# Refining a minibinder against glycine cleavage system H protein

The starting design is a 75-residue minibinder that rests three helices against its target, the glycine cleavage system H protein from Burkholderiales.

Target sequence: MTLKYTRDHQWVRQDGEDLATVGITEHGQDVLGEIVSVELPPVGKHLDQGEIAGSVESIKAAVDVSMPIAGVIVEVNEALLAKSELANRAPMEAGWLFRLRISDPRQLAALLDEPAYRQFSAEN

Starting design: SFLEGYSEEFQRFFRKYRDIFLFWFLNGPSPDSPYSPEEQEEFREALYEGARNPEFKESSRRMLRELRELLARLQ

Structure prediction before any mutation:
């Protein structure tokens, strides 16, 4: 199981040969604060790396959720749409955002590993 | 009034929690805040409960957008 990170405080977990799950990191939810609203992409849509997939809004900030890697959206977290606090309370578990079919595995390989992300987030 | 056009649930929430809502808007939650941990937890739970209601959620997003626009004009 491969776990990667972005500089936008997203985690990306490969859950199979060509499937990935995306969420926000523990540090990301801490920086954002209490999340009041989440918008997620339509299932079946193809999005390129960096394209806006959705949004997360807290009292402090509203941020776009960009695609960490290109893919076709295969599932969104309906529980999160109903209970946005899951992204704060369990960001790496029940608080996941969406799942995608990976279009280009090289994009996943190029993301930050855990040590690199830890160093980045400690400095920011 | 200032809150006319917002959902009734959001109006009640904002009237009760105005100061801590605005403090968190400007600063985020903070251990250095003037609000006790108990006050902050009460606010957090009320916010999460309200956010489960679609009309409240839309009202909160609208308020935050307007506050961000106001803050941008003042800078």

The binder's F21, W24, F43, L47 and L64 gather around I59, a hydrophobic residue in a target loop, while its L47 and A51 cover target V36. Salt bridges flank this patch, joining binder R44 to target E34, E45 to target R89, R52 to target E85, and both R61 and R68 to target E57. Binder Y48 donates or accepts a hydrogen bond with target N88.

All structures here are computed, and each outcome is a prediction from the modeled interface, not a measurement. Every variant edits the current lead, which at first is the starting design.

## 1. F to D at position 21

Changing F to D at position 21 greatly reduces predicted binding. In the current lead, this phenylalanine in helix 1 lies against target I59, whereas the variant has no reliable placement on the target. Aspartate probably suits the site poorly because it brings a charge into a hydrophobic cluster.

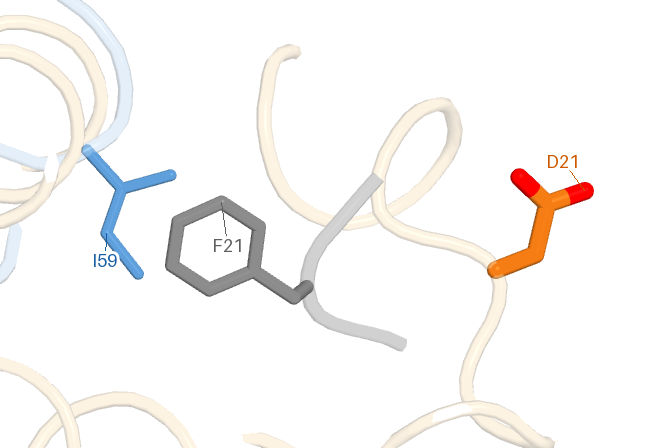
F to D at position 21 is overlaid on the earlier pose near target I59, with the old side chain gray, the new one orange and the target blue. Dashes in these pictures mark polar contacts in a single prediction; the discussion ignores those that don't recur across predictions.

## 2. L to P at position 47

With L to P at position 47, the variant ranks far worse than the current lead. The leucine reaches from helix 2 to target V36 and I59, and the pose becomes uncertain without it. Proline lacks the backbone hydrogen that a helix needs, so it may distort the helix as well as remove packing.

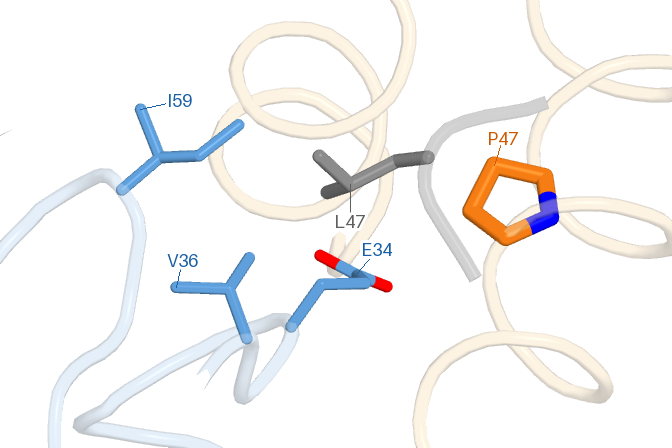
L to P at position 47 is laid onto the earlier pose beside target E34, V36 and I59.

## 3. G to Y at position 28

The edit of G to Y at position 28 makes a much poorer predicted binder. This loop glycine only grazes target K60, and the variant cannot be placed with confidence. Lost contacts explain little here, but tyrosine may be too bulky, or the loop may need glycine's flexibility.

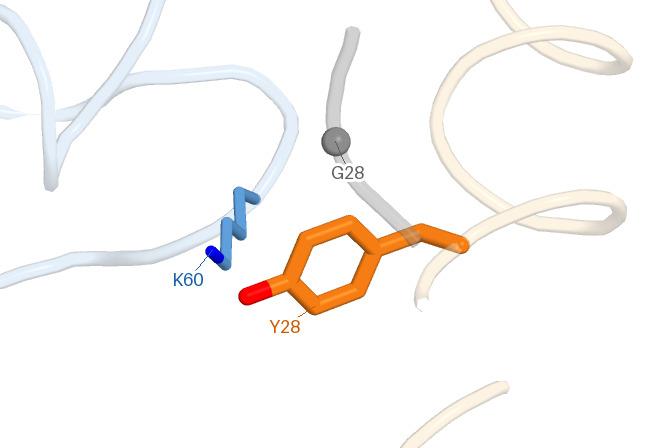
G to Y at position 28 appears on the earlier pose next to target K60.

## 4. R to Q at position 52

A variant with R to Q at position 52 scores far below the current lead. The arginine, in helix 2, forms a salt bridge with target E85 that neutral glutamine cannot reproduce. That loss is a plausible cause, though the variant gives no dependable pose to check.

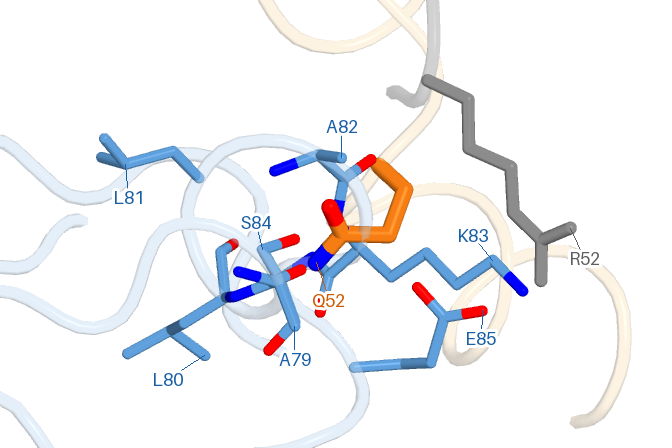
R to Q at position 52 is superimposed on the earlier pose near the target stretch from A79 to E85.

## 5. F to L at position 21

Predicted affinity is lower with F to L at position 21. The ring that met target I59 is gone, and the new contacts are uncertain. Leucine costs less than aspartate did, suggesting that hydrophobic character helps here but that the ring's size or shape also matters.

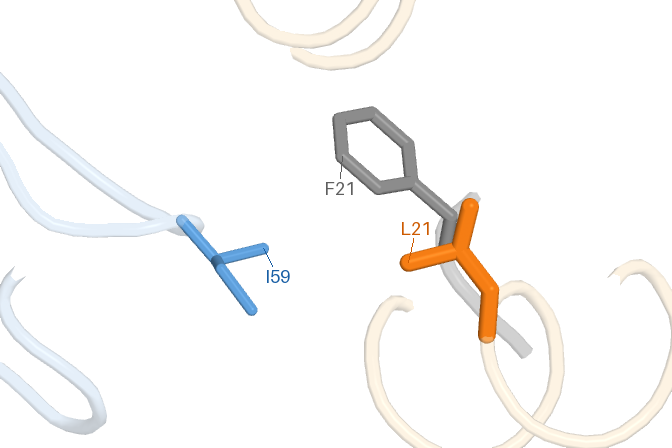
F to L at position 21 is shown with target I59.

## 6. E to F at position 45

Going from E to F at position 45 sharply reduces predicted binding. The glutamate in helix 2 pairs with target R89, and no convincing arrangement emerges for the variant. A nonpolar ring is likely a poor substitute for a complementary charge.

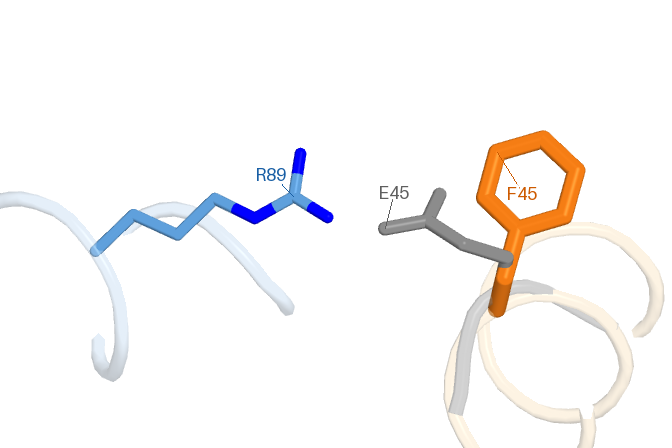
E to F at position 45 is set onto the earlier pose beside target R89.

## 7. K to Q at position 57

The variant carrying K to Q at position 57 ranks far worse. From helix 3, the lysine leans on target S37 and hydrogen bonds to the backbone of target L81. Glutamine is shorter and uncharged, so it may fail to keep that bond, although the pose is too uncertain to tell.

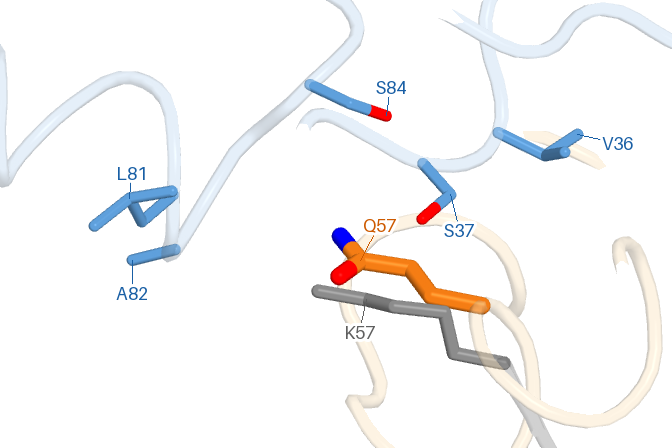
K to Q at position 57 is overlaid on the earlier pose near target V36, S37 and L81.

## 8. P to F at position 29

Changing P to F at position 29 gives a poorer predicted binder. The proline sits in a loop and makes only glancing contact with target E34, while the variant's placement is unresolved. Proline's rigid ring may help shape the loop, but the contacts offer no clear explanation.

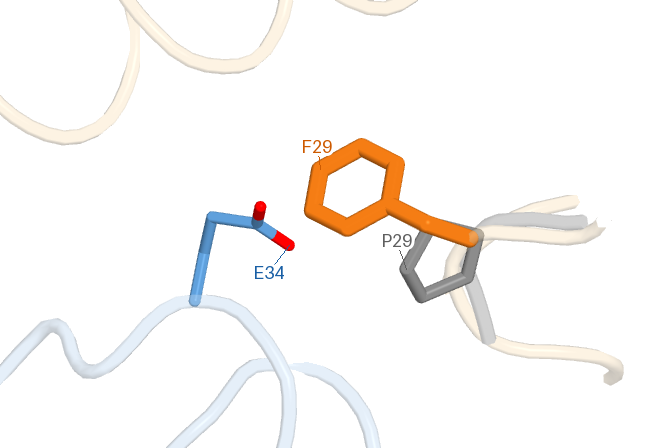
P to F at position 29 is drawn on the earlier pose with target E34.

## 9. R to E at position 52

Predicted affinity is much lower after R to E at position 52. The edit turns the partner of target E85 into a like charge, and no trustworthy pose results. Since neutral glutamine also fares badly, losing the arginine may be enough to explain the drop even without repulsion. The starting design remains the current lead.

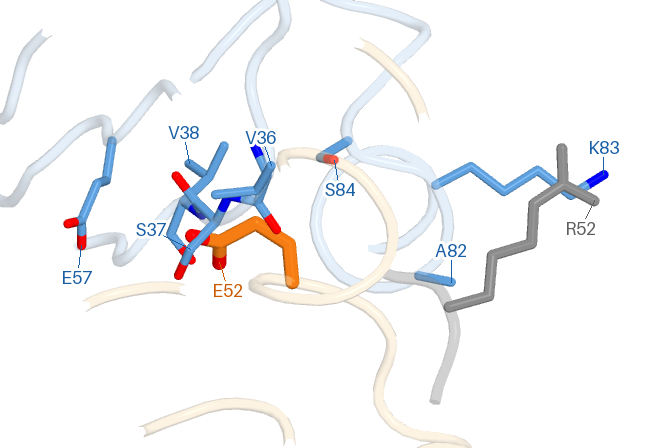
R to E at position 52 is laid onto the earlier pose, with target V36, S37, E57 and K83 among the residues drawn.

## 10. S to L at position 60

With S to L at position 60, the variant scores above the current lead and replaces it. The serine in helix 3 has no lasting contact with the target, but leucine reaches target V36. Binder Y48 also gains a hydrogen bond to target E34, and binder R68 settles against target E57. The likely benefit is a wider hydrophobic patch, built from a position that contributed little.

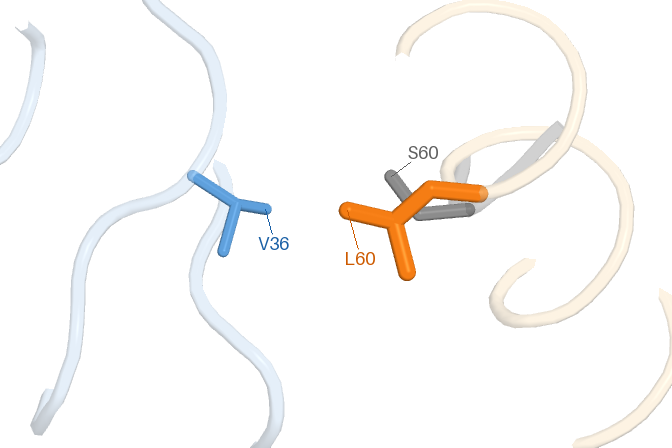
S to L at position 60 is shown beside target V36.

## 11. Y to R at position 48

The edit of Y to R at position 48 reduces predicted binding. In helix 2, the tyrosine hydrogen bonds to target E34 and N88 and rests on target E34 and E85. Arginine keeps the E85 contact and forms a salt bridge with E34, but loses the N88 bond and brings positive charge close to target R89. These costs seem to outweigh the new salt bridge.

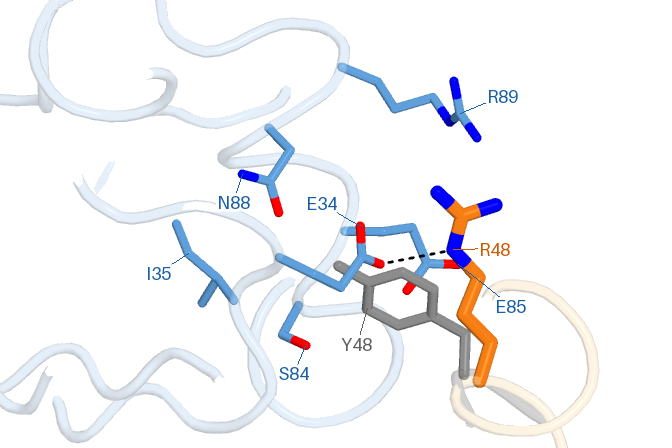
Y to R at position 48 appears among target E34, E85, N88 and R89.

## 12. Y to I at position 48

A variant with Y to I at position 48 ranks worse. Isoleucine retains only the packing against target E85, and its side chain cannot form hydrogen bonds. As in the previous variant, binder R52 no longer sits near the like charge of target K83, yet that relief apparently cannot make up for tyrosine's ring and hydroxyl.

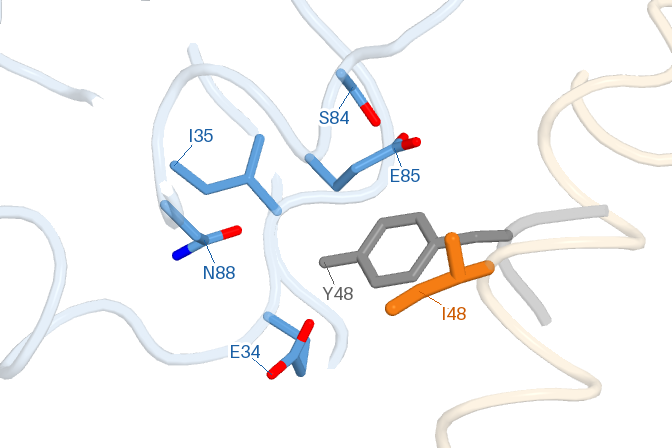
Y to I at position 48 is shown with target E34, E85 and N88.

## 13. R to I at position 61

Predicted binding is improved by R to I at position 61, which joins L60 in the current lead. The arginine in helix 3 touches target S37 and forms salt bridges with target E39 and E57. Isoleucine gives up both bridges and packs against S37 and E57.

Some contacts seen in the starting design also return: binder E45 with target R89, A51 with target V36, and K57 with target S37. Exposed salt bridges compete with water, so compact nonpolar packing may be worth more here.

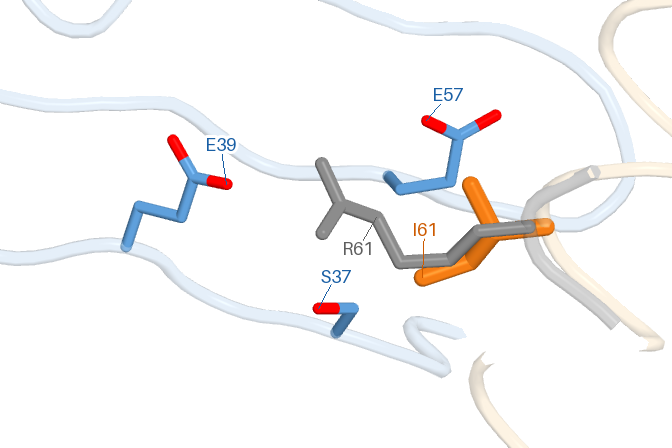
R to I at position 61 is drawn with target S37, E39 and E57.

## 14. W to F at position 24

Changing W to F at position 24 yields a better predicted binder, and the edit is carried forward. In the lead it replaces, this helix 1 tryptophan contacts only target E34, whereas phenylalanine meets both E34 and I59. Binder E41 gains a salt bridge to target R89, and binder L47 now touches target E34. The smaller ring may fit more closely into the hydrophobic cluster.

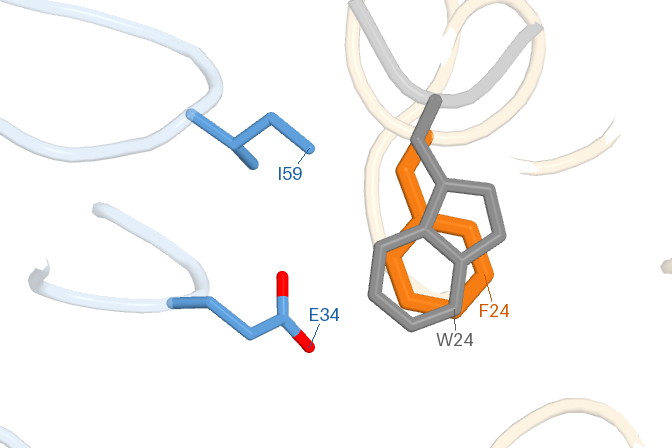
W to F at position 24 appears beside target E34 and I59.

## 15. K to R at position 57

Predicted binding is essentially unchanged by K to R at position 57. Both side chains lie against target S37, and the current lead keeps its lysine. Together with the earlier glutamine result, this suggests that the site prefers a long, positively charged residue.

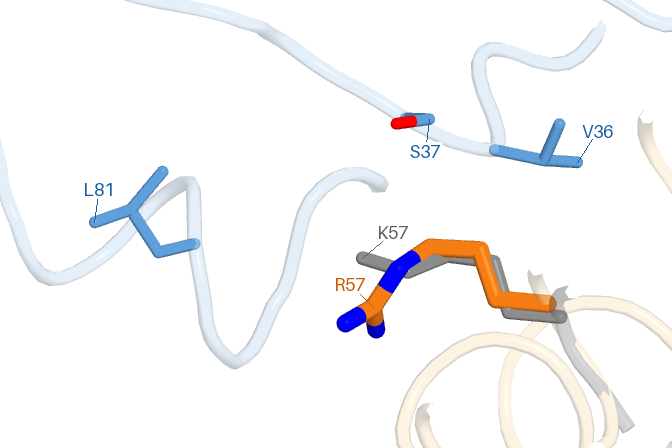
K to R at position 57 is shown near target V36, S37 and L81.

## 16. Y to R at position 48

Made on the updated lead, Y to R at position 48 ranks far worse. Here tyrosine packs against target E34, E85 and R89 and hydrogen bonds to target N88, while arginine keeps only the E85 contact. Binder F24 and F43 lose target I59, and binder E41 loses its bridge to target R89. New contacts from binder P29 to target G33 and binder L47 to target I59 do not compensate, suggesting that tyrosine helps seat the wider interface.

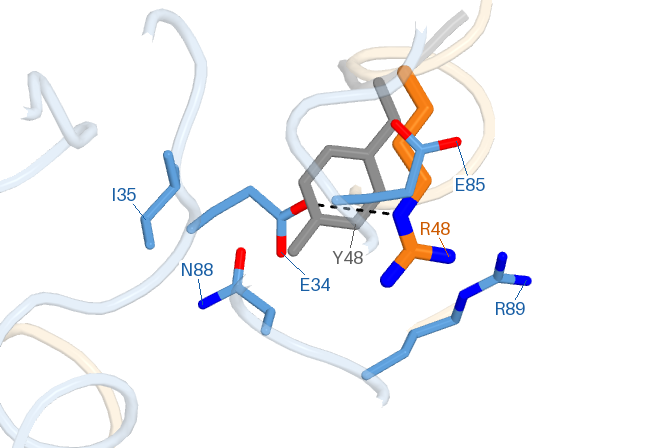
Y to R at position 48 is drawn with target E34, I35, E85, N88 and R89.

## 17. A to F at position 51

With A to F at position 51, the variant scores far below the current lead. Both residues touch target V36 from helix 2, but the surroundings shift: binder F24 loses target I59, L47 loses target V36, and Y48 loses target R89. Binder P29, L47 and R68 pick up target G33, I59 and E57, respectively. The large ring probably acts as a wedge where alanine allows a close approach.

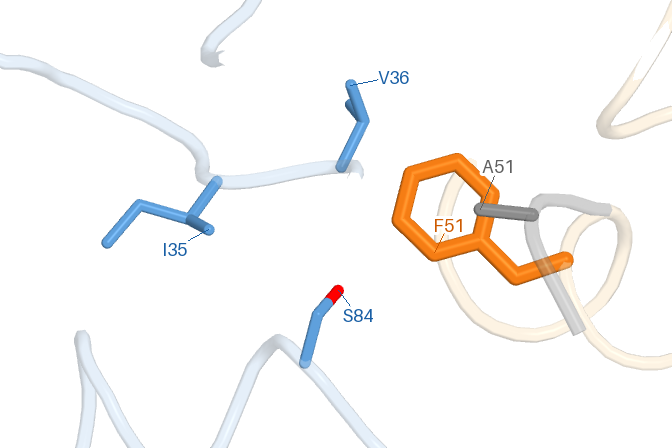
A to F at position 51 appears next to target I35, V36 and S84.

## 18. R to Q at position 44

The variant with R to Q at position 44 ranks about level with the current lead and is not kept. Glutamine in helix 2 still lies against target E34, replacing the salt bridge with a hydrogen bond. Binder P29 and L47 gain packing on target G33 and I59, and binder Y48 bonds to the backbone of target I35. Meanwhile, binder F24 loses target E34 and I59, and binder E41 loses target R89. These changes may roughly cancel.

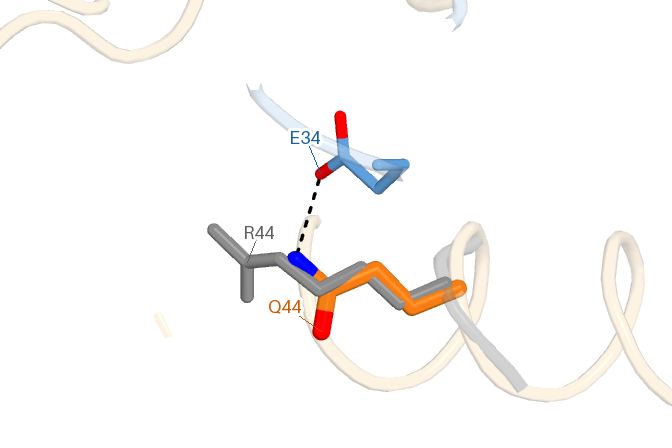
R to Q at position 44 is shown with target E34.

## The final design

The best design overall is variant 14, which combines S to L at position 60, R to I at position 61 and W to F at position 24. It ranks far better than the starting design, and its interface is modeled with confidence.

Final sequence: SFLEGYSEEFQRFFRKYRDIFLFFFLNGPSPDSPYSPEEQEEFREALYEGARNPEFKESLIRMLRELRELLARLQ

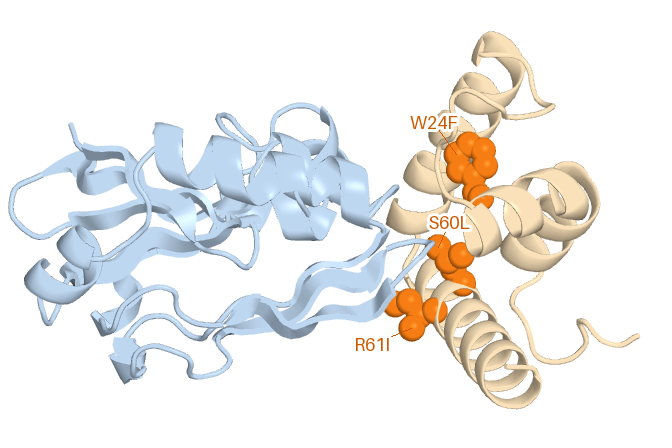
The whole final complex shows the target in pale blue and the binder in pale orange, with side chains that differ from the start as orange spheres.

## What this target wants from a binder

The predictions favor hydrophobic cover for target I59, supplied by binder F21, F24, F43 and L64, and for target V36, supplied by binder L47, A51 and L60. Size matters at these binder positions: phenylalanine is preferred to leucine at 21 and to tryptophan at 24, leucine to serine at 60, and alanine to phenylalanine at 51. At 61, isoleucine is favored over arginine despite the acidic target residues nearby.

Around this core, the models favor tyrosine at binder position 48, where it spans target E34, E85 and R89 and bonds to target N88. They also favor binder E45 opposite target R89, binder R52 opposite target E85, and lysine or arginine at binder position 57. Binder position 44 accepts either arginine or glutamine against target E34. The salt bridges from binder E41 and R68 are present but untested by edits.

The predictions argue against putting charge into the hydrophobic cluster, proline into helix 2 or bulk at position 51. They also disfavor removing the native charges at binder positions 45, 52 and 57, or replacing the binder's loop residues G28 and P29 with aromatic ones.